# Side-chain replacements in a minibinder against a MaoC-like protein

## The starting design

The starting design is an 88-residue minibinder directed at a MaoC-like domain-containing protein from Mycobacteriales.

Target: MSSDATGPIDAATPRVGLRTFEDVAVGDDLPERTYELTRGDLVNYSGVSGDPNPIHWSDPVARSLAGLPEVVAHGMLTMGLGAGFVTDWSGDPGAITEYNVRFTSPVLVKETEPAKVDFTGRIKSVDAETRTAVVAITAKFEGKKIFGRATATVRLG

Starting design: QRRRGRVVVKAEPSLPYLIQNVPTLSDAIEIAREALVEYVSEEVFERGVEKAASVVGVPPDAPLTPEERFKIGQAFNDVINAAEDAEQ

A model of the two together, with the target as the first chain:
């Protein structure tokens, strides 16, 4: 029996405490994070979302139906990565009160290697009455934006 | 129910997805018009039409390939993204 030192409490990026409204200013950047998506992630998302479109798991169908060289990630899955990006920064997974995304360029996912999606964010505005911030989100796949306008309103401490 | 408050989520589908089954450039333009009428100016829309026609180079009634449909949708996205960036 191997050591159990790898217990279930290993967190990838712990956030210590809820982010305080007074520590956030317009123009602040959220630290960049890179997420990986595999074809297995897409298959799992098809199942949990109930979206069975085969462009997300079949290269021939992605080519014939969507005109893409290979399988494409669900837009809603990439939007979900954006939510986690913001809430990992805020320290509260329930903090988002409004979230708007326009999907543009695809995230193509190869059979044998993960697709990498790079997230950045910048504080667009703050509201002292509600103690919220609006984060402008940028997400890129292979250097190309996958969202047009994308914003999340997040409650702070 | 504690409620946490209602979360408002709005996701706009990509234009290549919306036009992936249309047969011609004219049909793709009409679908794009319907999708965008509430969100972009007529001037921005017409620039999208010009860009889309230039990237595929086919007559308006010619049948489209899947790749041409994708290029048409991306042309609109590129024009709209550029217009949105200029407003910042």
């Amino acid at each position: 029996m191997s050591s159990d030192a790898t217990g279930p409490i290993d967190a990838a990026t712990p956030r210590v405490g809820l982010r305080t409204f007074e520590d956030v200013a317009v123009g602040d950047d959220l630290p960049e994070r890179t997420y990986e998506l595999t074809r297995g992630d897409l298959v799992n998302y098809s199942g949990v979302s109930g979206d069975p479109n085969p462009i997300h798991w079949s290269d021939p169908v992605a080519r014939s139906l969507a005109g893409l060289p290979e399988v494409v990630a669900h837009g809603m899955l990439t939007m979900g990565l954006g939510a986690g990006f913001v809430t990992d920064w805020s320290g509260d997974p329930g903090a988002i009160t409004e979230y708007n995304v326009r999907f543009t360029s695809p995230v193509l996912v190869k059979e044998t290697e993960p697709a990498k999606v790079d997230f950045t964010g910048r504080i667009k505005s703050v509201d002292a009455e509600t103690r919220t911030a609006v984060v402008a989100i940028t997400a890129k796949f292979e250097g190309k934006k996958i969202f047009g306008r994308a914003t999340a309103t997040v409650r702070l401490g | 129910q504690r409620r946490r408050g209602r979360v408002v989520v709005k996701a706009e589908p990509s234009l290549p997805y919306l036009i992936q089954n249309v047969p011609t450039l004219s049909d793709a333009i009409e679908i794009a018009r319907e999708a965008l009428v509430e969100y972009v100016s007529e001037e921005v829309f017409e620039r999208g039409v010009e860009k889309a026609a230039s990237v595929v180079g086919v007559p308006p009634d010619a049948p489209l390939t899947p790749e041409e449909r994708f290029k048409i949708g991306q042309a609109f996205n590129d024009v709209i993204n550029a217009a949105e960036d200029a407003e910042q």

The binder's first strand pairs with a target strand, with Val8, Lys10 and Glu12 hydrogen bonding through the backbone to the target's Thr97, Tyr99, Val101 and Phe103. Its fourth helix runs from the target's Ser64 and Leu68 toward Arg102, Lys145 and Arg149. All structures and changes in binding described here are predicted, not measured.

## Step 1: Tyr17 to Glu

Replacing Tyr17 with Glu is predicted to impair binding. The tyrosine, in the binder's first helix, only grazes the target's Asn53, and the glutamate makes no lasting contact. So small a difference does not readily explain the result.

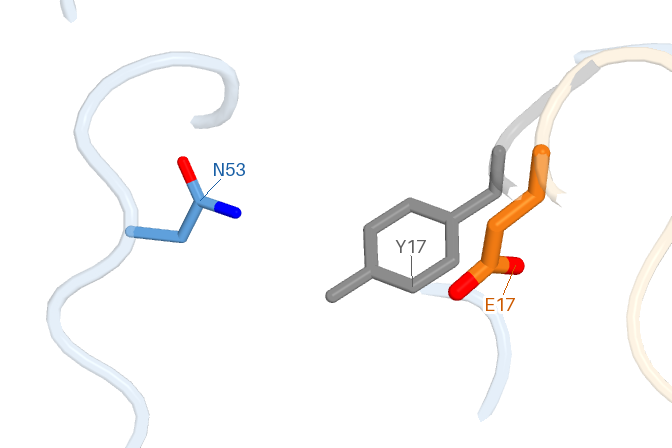
Tyr17 to Glu near the target's Asn53, with the old side chain gray, the new one orange and target residues blue. In every panel, a dashed line is a polar contact in that particular model; the text counts only contacts that most of the models share.

## Step 2: Ser26 to Ala

Ser26 to Ala is predicted to be neutral. Neither side chain engages the target from this position in the second helix, although the binder's Gln74 gains packing against the target's Ser105. The starting design remains the working design.

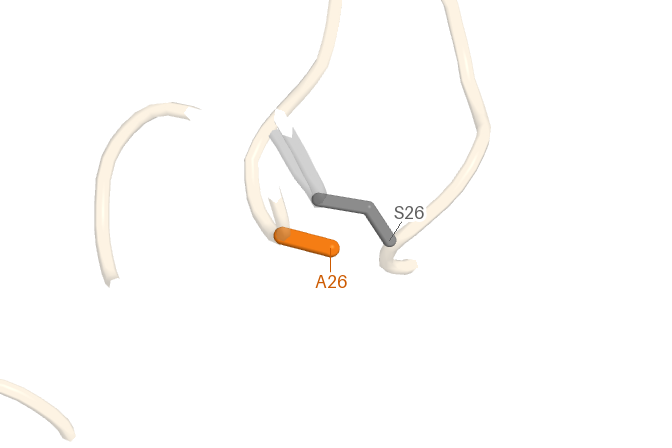
Ser26 to Ala, with no target residue close enough to draw.

## Step 3: Ser14 to Glu, Val55 to Glu

These replacements are expected to hurt badly, and the complex can no longer be modelled reliably. Loop residue Ser14 normally rests on the target's Phe103, while Val55, in the third helix, is outside the interface. A charge beside that aromatic ring may be costly, but either replacement could be responsible.

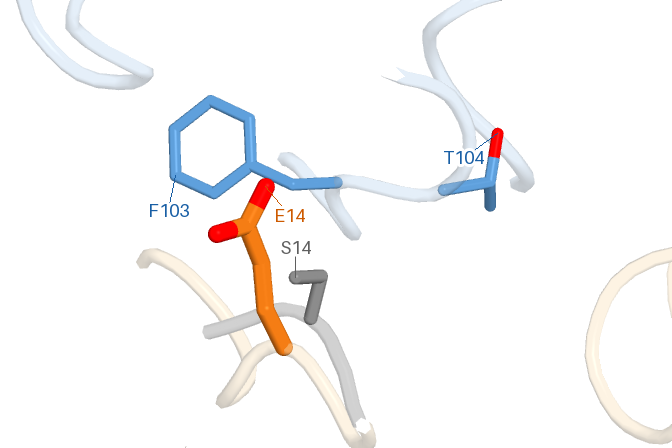
Ser14 to Glu beside the target's Phe103 and Thr104.

## Step 4: Glu12 to Gly, Glu67 to Asn

The calculation strongly disfavors this pair and finds no dependable placement for the binder. In the working design, Glu12 joins the strand pairing and lies against the target's Arg102, and the binder's Glu67 meets the target's Gly67. Glycine may loosen the strand, though its effect is not isolated.

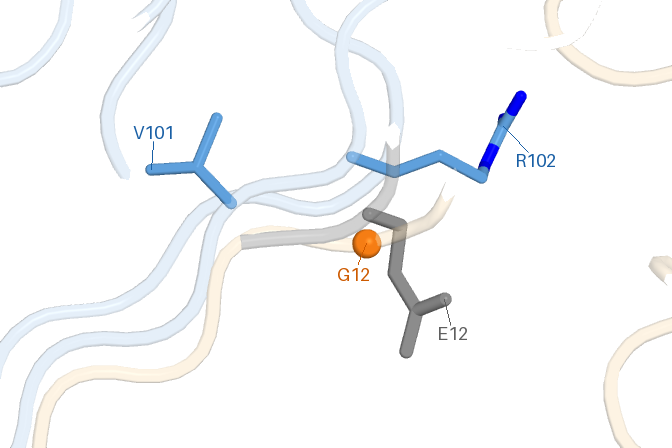
Glu12 to Gly near the target's Val101 and Arg102.

## Step 5: Val9 to Ser, Asp85 to Asn

Together these are predicted to be highly deleterious, leaving the binding mode uncertain. Serine removes the nonpolar side chain that covers the target's Met79, and asparagine removes the charge that pairs with its Lys145. Either loss could matter.

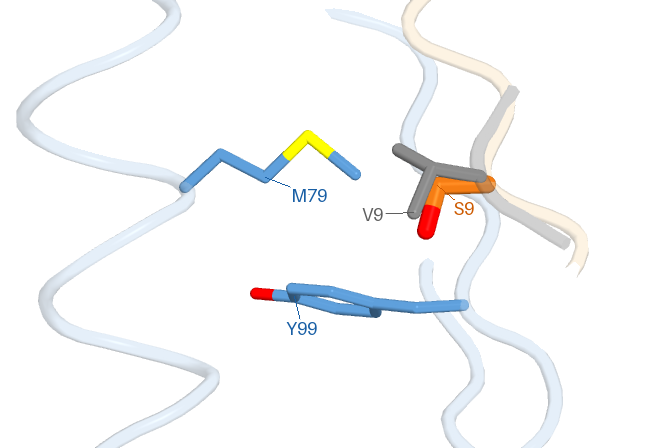
Val9 to Ser near the target's Met79 and Tyr99.

## Step 6: Ala11 to Leu, Pro66 to Gly, Glu84 to Gln, Glu87 to Leu

This combination is predicted to impair binding severely, and no trustworthy complex emerges. Ala11 ordinarily fits against the target's Met79 and Phe103, where leucine may be too bulky, and Pro66 sits on the target's Ser64. Replacing both glutamates also removes the charges paired with the target's Arg102 and Arg149.

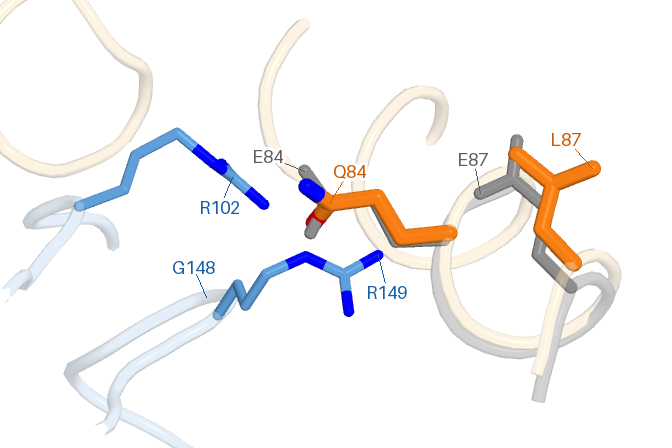
Glu84 to Gln and Glu87 to Leu, laid onto the earlier pose near the target's Arg102, Gly148 and Arg149.

## Step 7: Glu12 to Leu, Glu84 to Asn

A large predicted loss of binding follows these replacements, with the binder's position unresolved. Both original glutamates contact the target's Arg102, Glu84 through a salt bridge. Neutralizing both plausibly leaves that arginine without a countercharge.

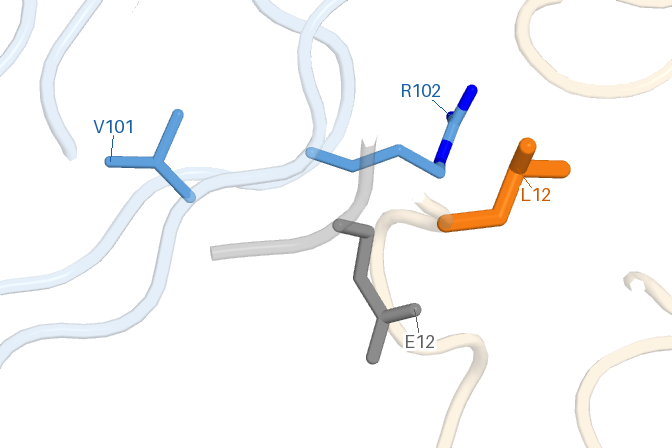
Glu12 to Leu, laid onto the earlier pose near the target's Val101 and Arg102.

## Step 8: Pro13 to Glu, Gln20 to Lys, Pro66 to Ala, Glu84 to Asp

The set is strongly disfavored by the calculation. Lys20 loses the glutamine's packing on the target's Leu65, and the binder's Ala66 merely skims the helix that proline rested on. The shorter Asp84 pairs with the target's Arg149 instead of Arg102, which now pairs with the binder's Glu12. Position 13 still only brushes the target's Phe103.

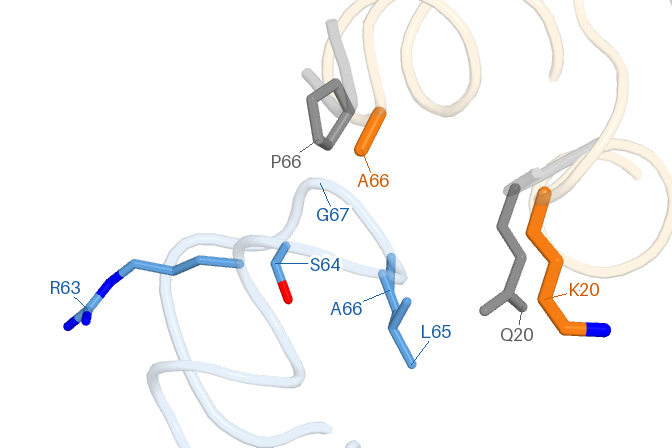
Pro66 to Ala and Gln20 to Lys beside target residues Arg63 to Gly67.

## Step 9: Val7 to Ile, Lys10 to Arg, Val44 to Thr, Ile80 to Val

These replacements are predicted to improve binding, and all enter the working design. Arg10 preserves the backbone hydrogen bonds, and Ile7 packs on the target's Thr97, where valine also reached Ile96. Position 44 stays clear of the target and position 80 stays marginal. The binder's Gln74 gains packing on the target's Ser105, as it did in neutral step 2, so the contacts offer no clear explanation.

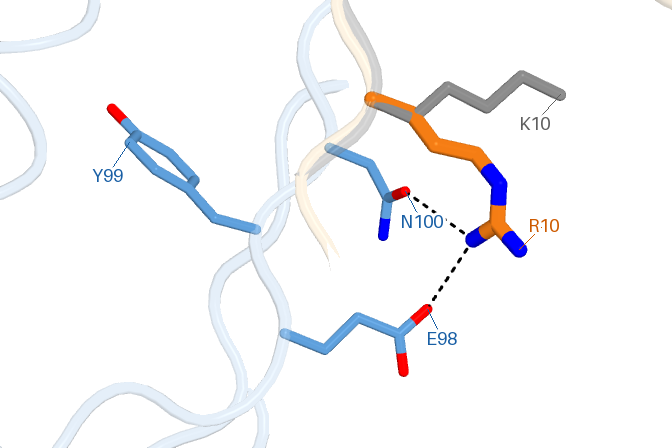
Lys10 to Arg beside the target's Glu98, Tyr99 and Asn100.

## Step 10: Asn21 to Gln, Asn81 to Leu

The calculation favors this pair, which is carried forward. Gln21 reaches the target's Leu65, which asparagine did not, and the binder's Gln20 settles on the target's Ala66. In the fourth helix, Leu81 turns glancing contacts into packing on the target's Thr104 and Lys145, whose methyl and methylene groups suit a nonpolar partner. Either site may supply the gain.

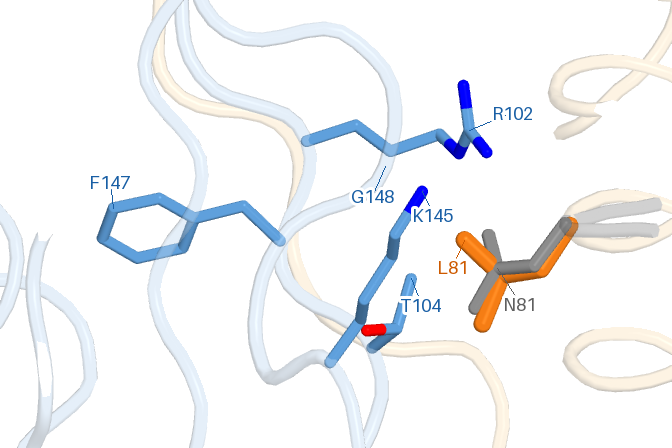
Asn81 to Leu among the target's Arg102, Thr104, Lys145, Phe147 and Gly148.

## Step 11: Val37 to Pro

Val37 to Pro is expected to help and joins the working design. Valine makes no sustained contact from this loop, whereas proline packs on the target's Arg102. The binder's Tyr39 now lies against the target's Arg149, and its Gln20 hydrogen bonds to the backbone of the target's Ala66. Proline may hold the loop in a shape that fits the arginines.

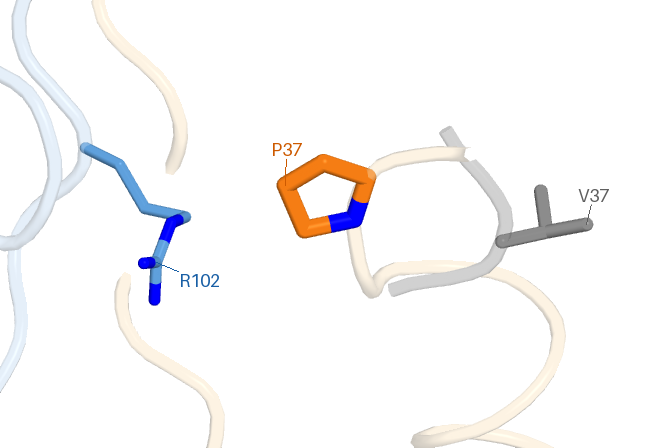
Val37 to Pro near the target's Arg102, with the old binder laid onto the new pose.

## Step 12: Asp85 to Pro

Proline in place of Asp85 is predicted to be very deleterious. The aspartate's salt bridge to the target's Lys145 disappears, as do Leu81's packing on that lysine and Glu87's bridge to the target's Arg149. The binder's Glu84 pairs with the lysine instead, evidently without compensating. Proline lacks both a charge and a backbone NH, so it probably also distorts the helix end.

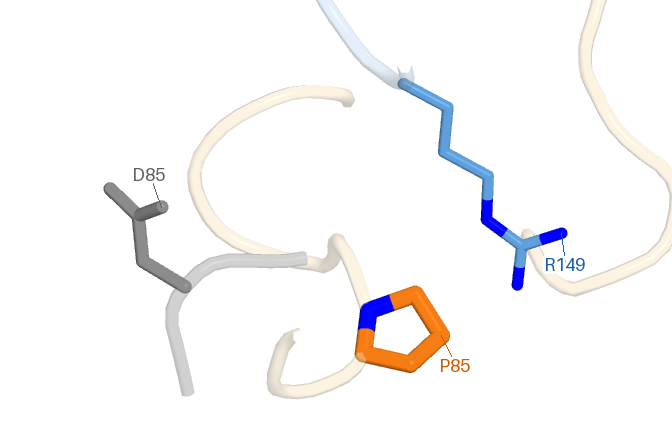
Asp85 to Pro near the target's Arg149, with the old binder laid onto the new pose.

## Step 13: Glu12 to Tyr, Leu15 to Met, Phe70 to Ile, Val80 to Ala

This group is expected to hurt considerably. Tyr12 keeps the strand pairing but is uncharged beside the target's Arg102. Ile70 touches the target's Gly67 and gives up the aromatic ring's packing on Leu68 and Pro106. Positions 15 and 80 lose faint contacts, and the binder's Gln20 and Pro66 release the target helix. New backbone hydrogen bonds to the target's Thr104 and Arg149 apparently cannot offset these losses.

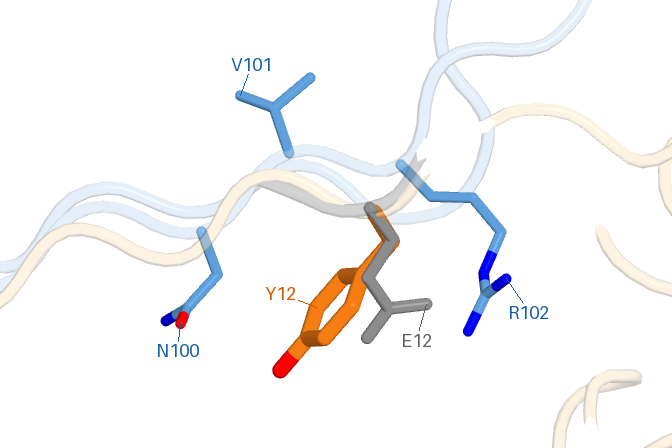
Glu12 to Tyr beside the target's Asn100, Val101 and Arg102.

## Step 14: Gln20 to Asp, Tyr39 to Gln

Binding is predicted to be sharply impaired by this pair. Asp20, shorter and lacking an amide donor, loses both the hydrogen bond and the packing with the target's Ala66. Gln39 loses the tyrosine's contact with the target's Arg149, a residue well suited to an aromatic neighbor.

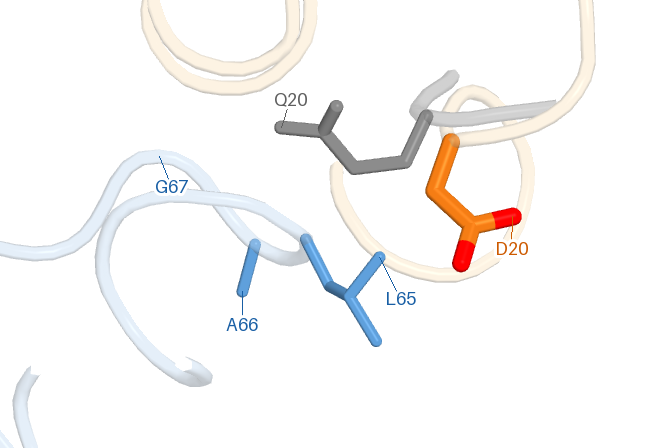
Gln20 to Asp near the target's Leu65, Ala66 and Gly67.

## Step 15: Pro13 to Phe, Gln20 to Tyr

These aromatic replacements are heavily disfavored, and the calculation yields no credible arrangement of the complex. Tyrosine may be too large for the glutamine's place against the target's Ala66. Removing Pro13, which hardly meets the target's Phe103, could also relax the turn after the binder's strand.

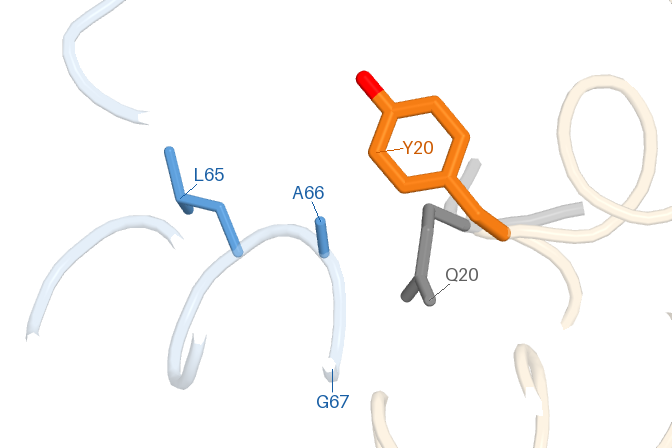
Gln20 to Tyr near the target's Leu65, Ala66 and Gly67.

## Step 16: Ala11 to Gly, Glu12 to Trp

The pair is predicted to impair binding greatly. Gly11 lacks the methyl group that packs on the target's Met79 and Phe103, while Trp12 keeps the backbone pairing but drops the charge. Despite new contacts with the target's Arg102 and Thr104, the binder's Gln20 loses its hydrogen bond. The blame cannot be divided.

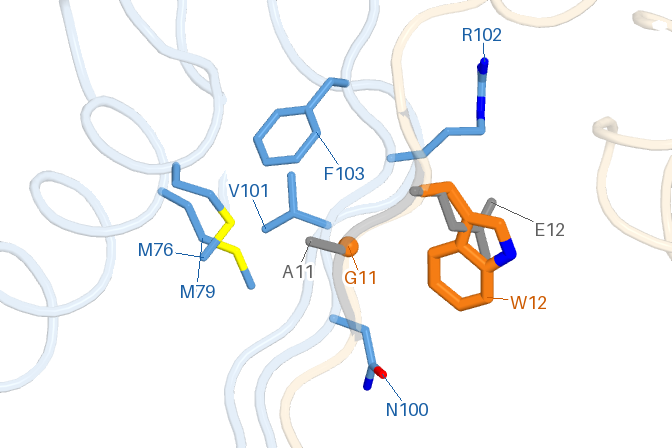
Ala11 to Gly and Glu12 to Trp near the target's Met79, Val101, Arg102 and Phe103.

## Step 17: Arg6 to Phe, Glu12 to Asp, Tyr39 to Phe, Gln74 to Ser

The calculation disfavors this set by a wide margin. Asp12 retains the glutamate's contacts, and position 6 remains peripheral. However, Phe39 leaves the target's Arg149, Ser74 appears too short to reach its Ser105, and the binder's Leu81 comes off the target's Lys145.

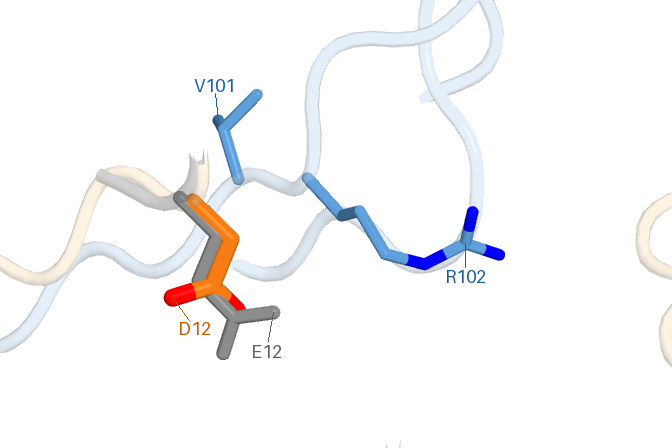
Glu12 to Asp beside the target's Val101 and Arg102.

## The final design

The best design comes from step 11 and carries Ile7, Arg10, Gln21, Pro37, Thr44, Val80 and Leu81. It is predicted to bind far better than the start, with a confidently modelled interface.

Final design: QRRRGRIVVRAEPSLPYLIQQVPTLSDAIEIAREALPEYVSEETFERGVEKAASVVGVPPDAPLTPEERFKIGQAFNDVVLAAEDAEQ

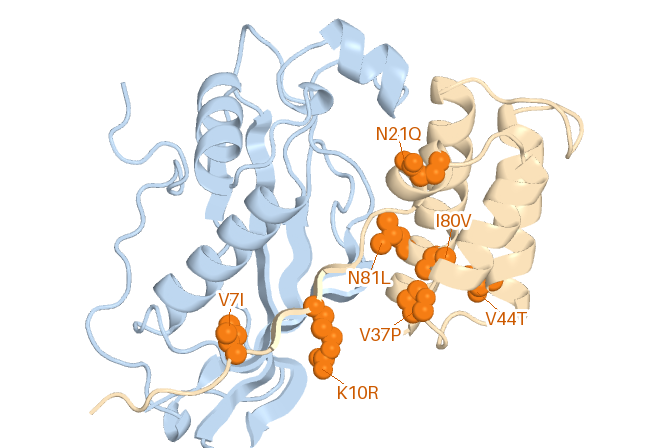
The final complex, with the target pale blue, the binder pale orange and side chains that differ from the start as orange spheres.

## What the predictions favor

The predictions favor a binder strand, residues 8 to 12, paired with the target from Thr97 to Phe103, with nonpolar Val9 and small Ala11 over the target's Met79. The target's basic Arg102, Lys145 and Arg149 suit acidic side chains at binder positions 84, 85 and 87, supported by Glu12, Pro37 and Tyr39. Elsewhere, the favored binder has leucine at 81 against the target's Thr104 and Lys145, an aromatic ring at 70 over its Leu68 and Pro106, and glutamines at 20 and 74 reaching its Ala66 and Ser105.

Proline at binder position 85 and glutamate at 17 are each disfavored alone. Every variant that replaces Ala11, Glu12, Gln20 or Glu84 is also strongly disfavored, although each carries other replacements, so the case for keeping these residues is less direct.